Mutating an antibody Fv against a PLAT domain-containing protein

The target is a PLAT domain-containing protein: MKIEFIKNIQFTKLVKADGQLREFNFRKISGSKEGLFSVDVSDDRGNRKMFKMAKSENSWKIVGEEPLPDWIYKNESIFNELIEEELKING

The starting Fv, numbered sequentially along each chain: VH: QVQLVQSGAEVKKPGASVKVSCKASGYTFTGSMIHWVRQAPGQGLEWMGRINPYNGFTKYAPRLQDRVTMTRDTSTSTVYMELSSLRSEDTAVYYCARSFFDNKDYWGQGTTVTVSS VL: DVVMTQSPLSLPVTLGQPASISCKSSQSLKNLQGITLLNWFQQRPGQSPRRLIYEASNRASGVPDRFSGSGSGTDFTLKISRVEAEDVGVYYCMQILQPPRTFGQGTRLEIK

Here is the predicted structure of the unmutated complex.
Amino acid sequence: MKIEFIKNIQFTKLVKADGQLREFNFRKISGSKEGLFSVDVSDDRGNRKMFKMAKSENSWKIVGEEPLPDWIYKNESIFNELIEEELKING
Amino acid sequence: QVQLVQSGAEVKKPGASVKVSCKASGYTFTGSMIHWVRQAPGQGLEWMGRINPYNGFTKYAPRLQDRVTMTRDTSTSTVYMELSSLRSEDTAVYYCARSFFDNKDYWGQGTTVTVSS
Amino acid sequence: DVVMTQSPLSLPVTLGQPASISCKSSQSLKNLQGITLLNWFQQRPGQSPRRLIYEASNRASGVPDRFSGSGSGTDFTLKISRVEAEDVGVYYCMQILQPPRTFGQGTRLEIK
């Protein structure tokens, strides 16, 4: 049996979204190639928003069916840059 | 009326461990990070680390990461900071604080830990 | 680690006069959005710290308007336009750009 060591990539970044600095927690979901990130953030009331990001056409994009607040979608490109920066450090 | 209430003062010998609690109330416990900051007598502030109460994930200051453990109990809305292998330089007031990132911050009252031989 | 350097470390001030505290970081504190990730804290004698300023220049809720913050990049200033007796304490800058979060050494403000 072969065991491959997969890096446990998780990191936290502050992003100003909807007028406030918010702490976005990124966690790579296990996968062999492109992988998937799970991202969570709390709103002002403490409600947890969770979404996933997958790489499509050389860019990390928000995926899934559940609607999210606009301030998450508006920052998709920032999330992509943050993921790419972290992967360079850990890659 | 957000409150962070910490456990009482502790006196320890070198080599022992201490576990300080911080009970949160007045907000959704899992919605904010909890940070730990300490202050030696007459000295400045030192960030020790933080815990995400939602998932239990931690980030520690590298200086302390071999000796510090942060945990939480969502059923009691309480976070814990444990520091092992105590030395005299660990004598300090230990604070928990909710989030440094938004327009509001809340600090516990502080817990004095004295390490003396 | 990002090093935060405050000056002066001791600041005696006459009541009613202005005060100015400097903080310098070893690297830029701007994130990808151009937001400056610097806080100022006040610690009154015997009390827990409280945040005065976030994002270098924004007053936290309940902070009097005599407190102001300025600066970007690596050089930051906290000003008190007219010092009151209740302002006695130690003031800290703190960077939150990256862990470990780091504080300046503190500036002790005293009434002379």

All structures and binding outcomes here are computed predictions, not measurements.

Taken together, VH Y54G, VL L32G and VL Q33P appear to strongly disfavor predicted binding. In the starting design, VH Y54 hydrogen-bonds to target R48, VL L32 rests on target L82 and E85, and VL Q33 hydrogen-bonds to the backbone of target K16. The variant has no reliable pose, plausibly because glycine removes the packing side chains and proline cannot replace the glutamine amide.

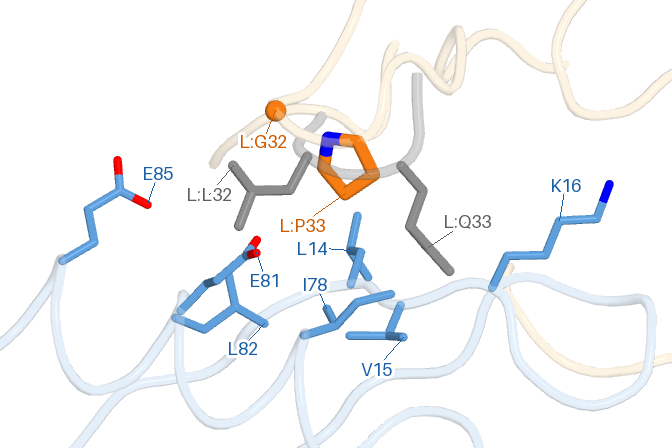
VL Q33P and L32G near target K16, I78, L82 and E85, with old side chains gray, new ones orange and target residues blue. Dashes in these pictures mark polar contacts in a single prediction; the description keeps to bonds found in a majority of the models.

It would seem that VH Y54N with VL I96V leaves predicted affinity lower than at the start. VH N54 still lies against target R48 but loses the hydrogen bond, and VH F57 loses contact with target Q10. VL V96 still reaches target L14. The visible losses are in VH, though either shorter side chain could contribute.

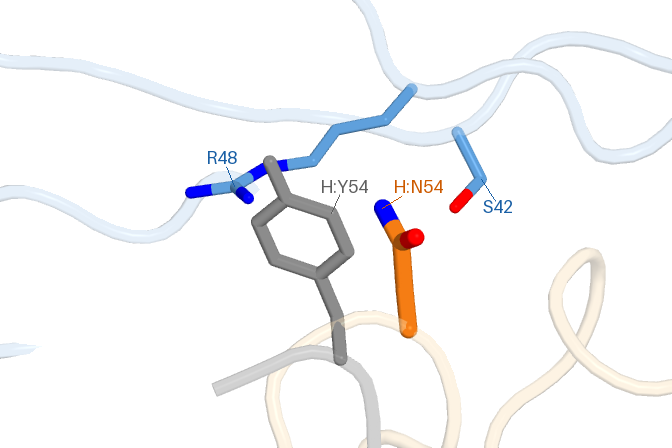
VH Y54N beside target S42 and R48.

The variant with VL Q33E and E55Q, set against the starting design, is predicted to be a far weaker binder. VL E55 originally forms a salt bridge with target K16, while VL Q33 fits against target V15, K16 and I78. No dependable pose emerges. Swapping amide and acid preserves net charge, which suggests that the placement of each group matters.

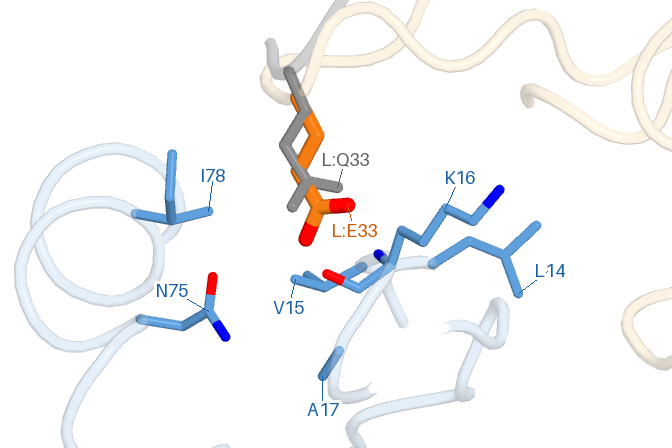
VL Q33E laid onto the earlier pose, near target V15, K16 and I78.

Predicted affinity after VH G31R, VL E55K and VL I96L stands far below that of the starting design. The original residues meet target S42, K16 and L14, respectively, but the new contacts cannot be assigned with confidence. A lysine facing target K16 would turn attraction into repulsion, a likely cost that this combination does not isolate.

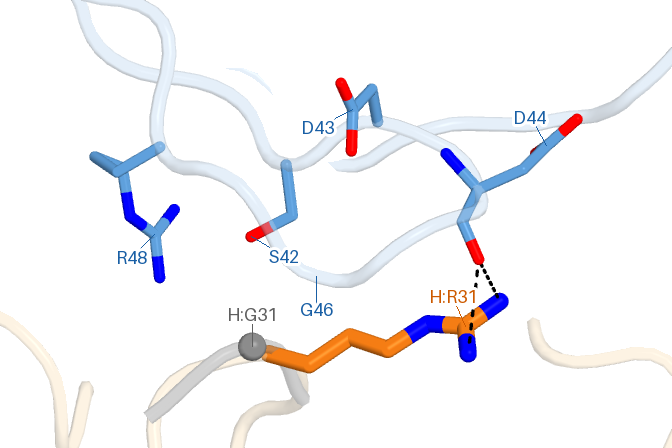
VH G31R near target S42, D44 and R48.

Relative to the starting design, the variant with VL I35F, E55D and I96W is expected to bind much worse. VL I35 and E55 originally share target K16, and VL I96 touches target L14. Without a trustworthy pose, the explanation is tentative: aspartate may be too short for the salt bridge, or the aromatic rings may crowd spaces that suit isoleucine.

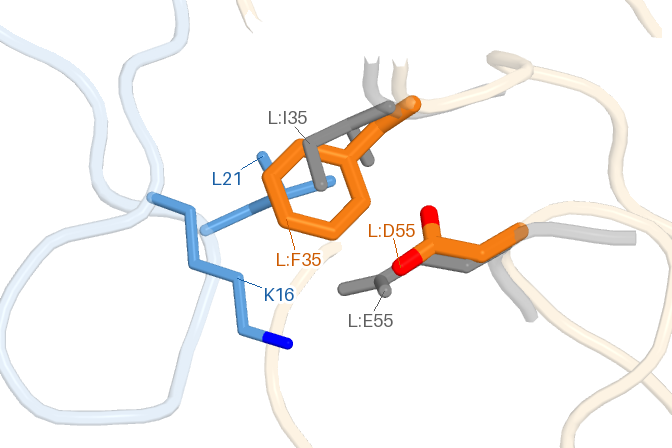
VL E55D and I35F beside target K16 and L21.

With VH Y54W, VL I35Y and VL E55D in place, the binder is predicted to fall far short of the starting design. The mutations alter the hydrogen-bond partner of target R48 and two side chains around target K16, and the resulting pose is uncertain. The recurrence of VL E55D with an aromatic at VL 35 casts suspicion on that pair without separating them.

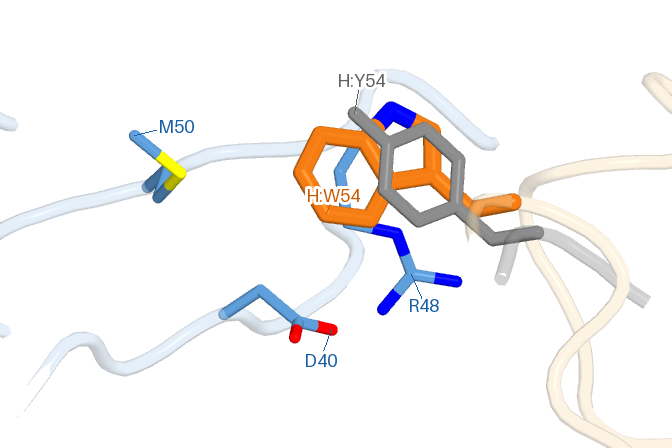
VH Y54W near target D40, R48 and M50.

As a pair, VL Q33D and I96W appear to weigh heavily against predicted binding. The model cannot place this variant reliably. Aspartate is shorter than glutamine and lacks its hydrogen-bond donor, so it may lose the backbone of target K16, while tryptophan may be too large beside target L14.

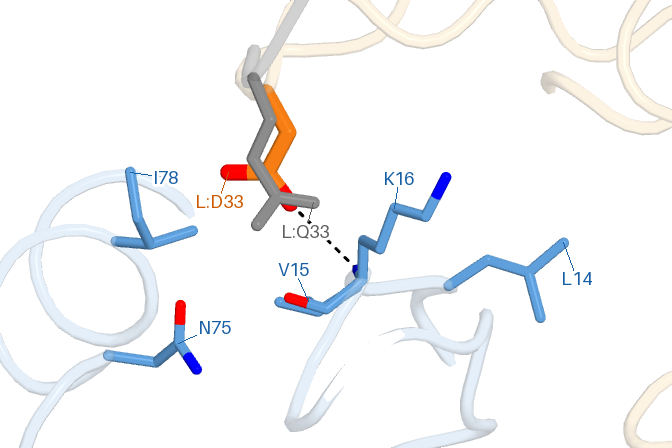
VL Q33D near target V15, K16 and I78.

VH F101Y with VL N58F seems to leave predicted affinity about where it was. VH F101 contacts target L14 and E23, whereas tyrosine adds a hydrogen bond to E23 and gives up L14. VL N58 only grazes target K16, and phenylalanine there finds no lasting contact. Gains and losses may cancel, and the start remains the best design so far.

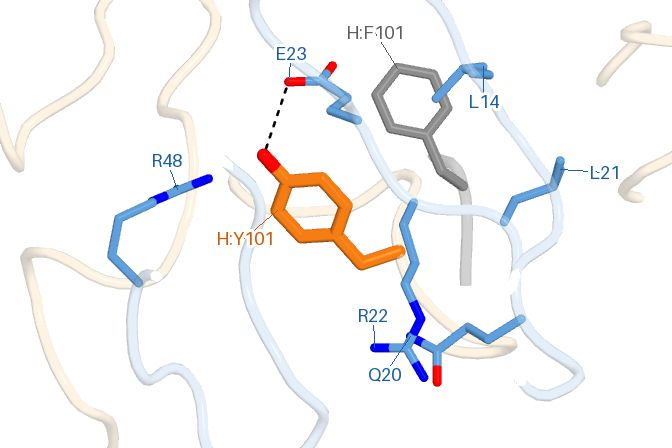
VH F101Y near target L14, L21 and E23.

The variant with VH N52L and VL Q33W is modelled as a much weaker binder than the best design so far. VH N52 only brushes target N25 and D40, while VL Q33 both packs and hydrogen-bonds. No credible pose results. Tryptophan may not fit between target K16 and I78, although a cost from the leucine cannot be excluded.

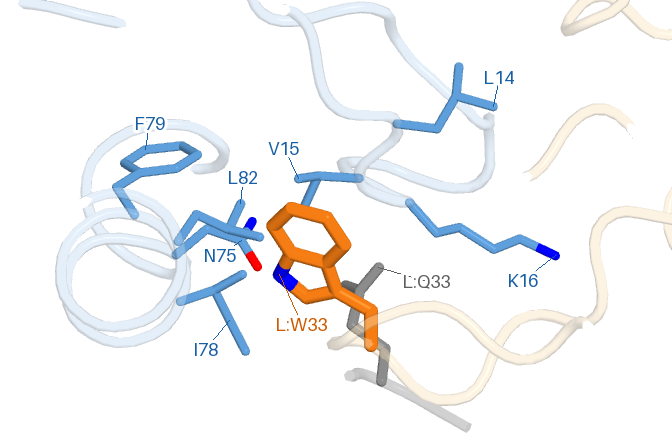
VL Q33W laid onto the earlier pose, near target K16, N75 and I78.

Predicted affinity after VH Y54F and VL R101Y stands above that of the best design so far. VH F54 loses the hydrogen bond to target R48 but lies against both N47 and R48. VL Y101 hydrogen-bonds to target E23, which the arginine hardly reached. The pose shifts, giving VH R50 a salt bridge to target E23 and breaking the VH G31 backbone hydrogen bond to target S42. Better engagement of E23 may outweigh the losses. Both mutations are carried forward.

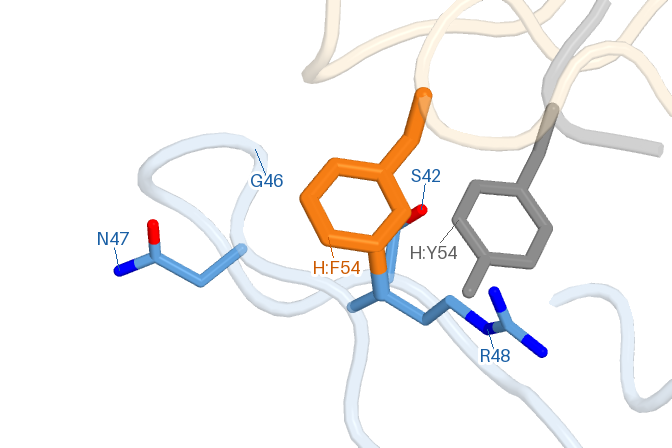
VH Y54F beside target N47 and R48.

Relative to this new best design, the variant with VH G31R and M33L is predicted to bind worse. Where glycine skimmed target S42 and G46, VH R31 hydrogen-bonds to the backbone of target D44 but also lies against the positively charged target R45. VH L33 keeps little of methionine's contact with target E23, and VL L32 trades target E85 for I78. In this pose, repulsion and looser packing may outweigh the new contacts.

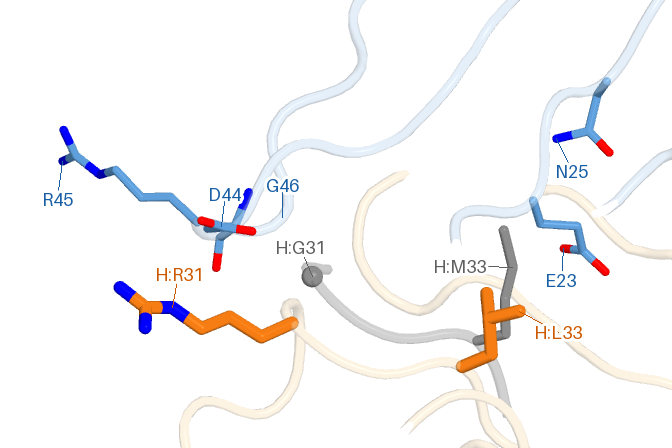
VH G31R and M33L near target E23, D44 and R45.

With VH K59V and VL Q33L in place, the modelled binder greatly underperforms the best design so far. VH K59 has no persistent target contact to lose, whereas VL Q33 still holds the backbone of target K16. The new pose is unreliable, but leucine is close to glutamine in size and cannot make that hydrogen bond, hinting that the amide itself matters.

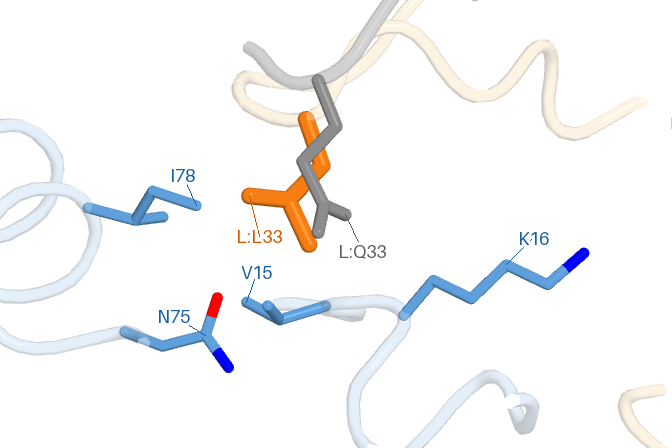
VL Q33L laid onto the earlier pose, near target V15, K16 and I78.

Taken together, VH G31R, F57D and F101D appear to favor predicted binding. The pose shifts again. VH D57 forms a salt bridge with target R27, hydrogen-bonds to N25 and contacts Q10, a polar patch that phenylalanine scarcely engaged. VH R31 now hydrogen-bonds through its backbone to target S42 and R48, and reaches the D44 backbone without the close approach to R45. VH M33 gains packing on target T12 and N25 and a backbone hydrogen bond to E23.

There are apparent costs. VH D101 gives up phenylalanine's contacts with target L14 and L21 and puts a negative charge beside target E23, which also loses its salt bridge to VH R50. The new polar network probably compensates, though no single mutation can take the credit. All three are carried forward.

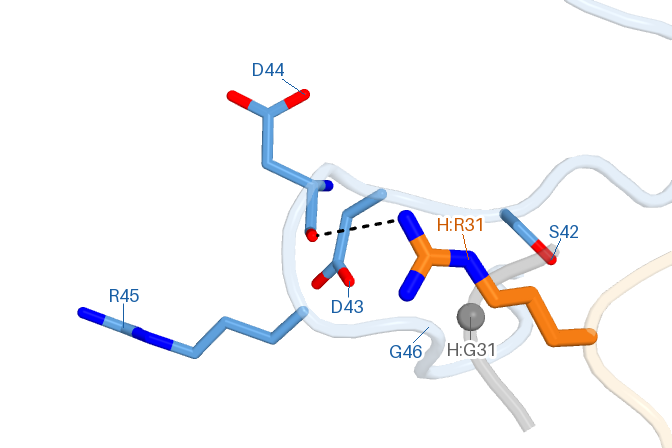
VH G31R near target S42, D44, R45 and G46.

It would seem that VH R31Y with K59L leaves predicted affinity about level with the best design so far. VH Y31 keeps the backbone hydrogen bonds to target S42 and R48 and bonds to the backbone of target D43 instead of D44. VH L59 loses only a marginal contact with target Q10. Main-chain contacts may explain why such different side chains serve at VH 31. Neither mutation is kept.

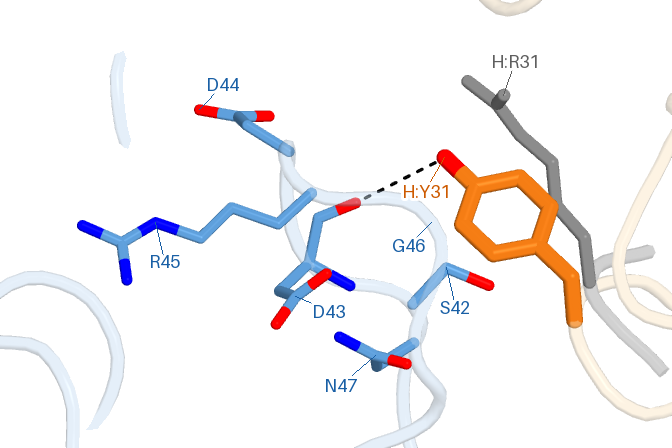
VH R31Y near target S42, D43, G46 and N47.

The variant with VH M33L and VL L37I, set against the best design so far, is predicted to be a stronger binder. VH L33 keeps target T12 and E23 but drops N25, and VL I37 keeps target L14 but drops L21. These local contacts do not explain the gain. Elsewhere, VH R50 and K59 gain hydrogen bonds to target Q10 and VH T30 gains one to target R48, while VH D57 loses its bond to target N25. The Fv may simply seat better. VH M33L was earlier part of a losing pair, so its effect may depend on its surroundings. Both mutations are carried forward.

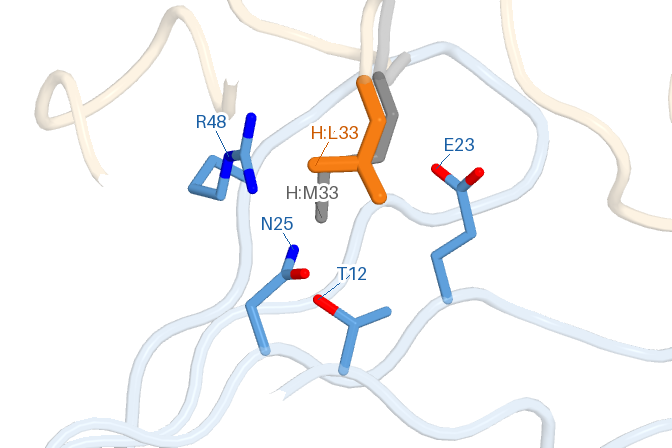
VH M33L near target T12, E23 and N25.

Computed affinity after VH N52T, D57Q and N103L stands below that of the best design so far. VH Q57 still touches target Q10 and R27 but cannot form the salt bridge, and VH L103 loses asparagine's hydrogen bond to target Q20. VH 52 remains a marginal contact. The hydrogen bonds from VH T30 and K59 also disappear, so a thinner polar network is the likely cause.

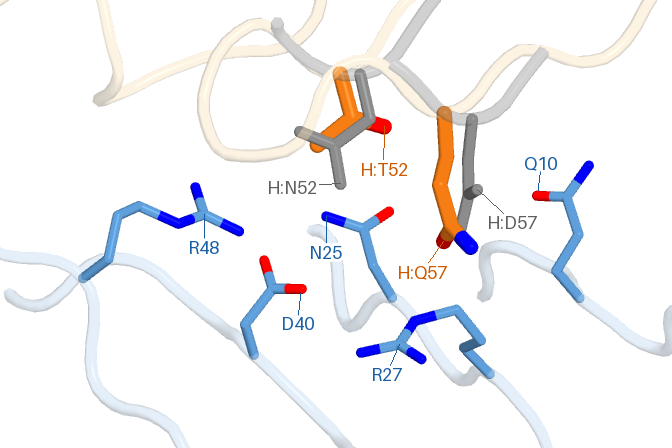
VH D57Q and N52T near target Q10, N25 and R27.

Relative to the best design so far, the variant with VH D57Q, VH D101Y and VL I37W is expected to bind far worse. No reliable pose is found. Glutamine removes the charge that pairs with target R27, and tryptophan may crowd target L14. Tyrosine at VH 101 would relieve the repulsion with target E23 and was tolerated earlier, making it a less obvious suspect.

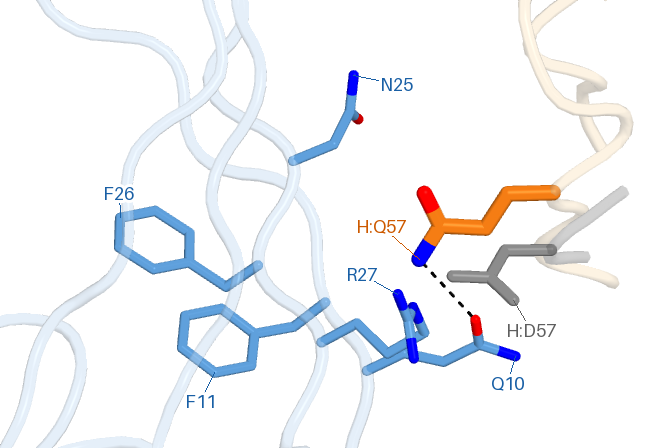
VH D57Q near target Q10, N25, F26 and R27.

The best design overall carries VH G31R, M33L, Y54F, F57D and F101D with VL L37I and R101Y, and is predicted to bind far better than the start, with a confidently modelled interface.

Its sequence: VH: QVQLVQSGAEVKKPGASVKVSCKASGYTFTRSLIHWVRQAPGQGLEWMGRINPFNGDTKYAPRLQDRVTMTRDTSTSTVYMELSSLRSEDTAVYYCARSFDDNKDYWGQGTTVTVSS VL: DVVMTQSPLSLPVTLGQPASISCKSSQSLKNLQGITILNWFQQRPGQSPRRLIYEASNRASGVPDRFSGSGSGTDFTLKISRVEAEDVGVYYCMQILQPPYTFGQGTRLEIK

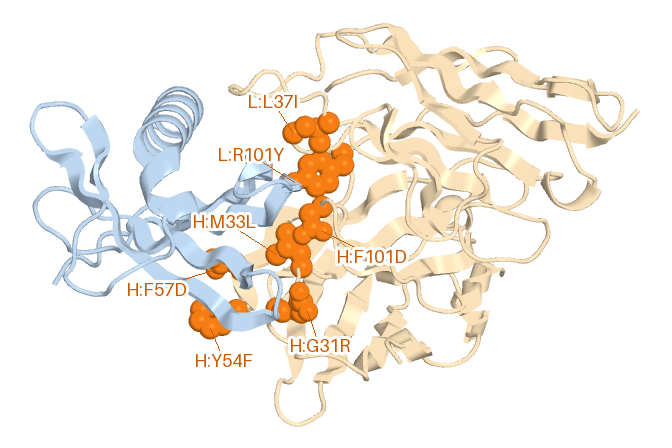
The whole final complex, with the target pale blue, the binder pale orange and side chains that differ from the start as orange spheres.

The predictions favor preserving the VL contacts around target K16: glutamine at VL 33 for the backbone, glutamate at VL 55 for the salt bridge, and isoleucine at VL 35 for packing. Every variant that changes VL 33 or 55 fares far worse, although always alongside other mutations. Compact aliphatic side chains suit VL 37 and 96 against target L14, and VL L32 covers the target helix at L82. Aromatics at VL 35, 37 or 96 appear only in variants with much weaker predicted binding and seem best avoided.

VH offers more room for change. The predictions favor aspartate at VH 57 opposite target R27, an aromatic ring at VH 54 against target R48, and leucine at VH 33 over target T12 and E23 in the final pose. VH 31 works largely through its backbone and accepts arginine or tyrosine, though a positive charge close to target R45 seems best avoided. The favored design also keeps hydrogen-bonding side chains at VH 50 and 59 for target Q10, and at VH 103 for target Q20.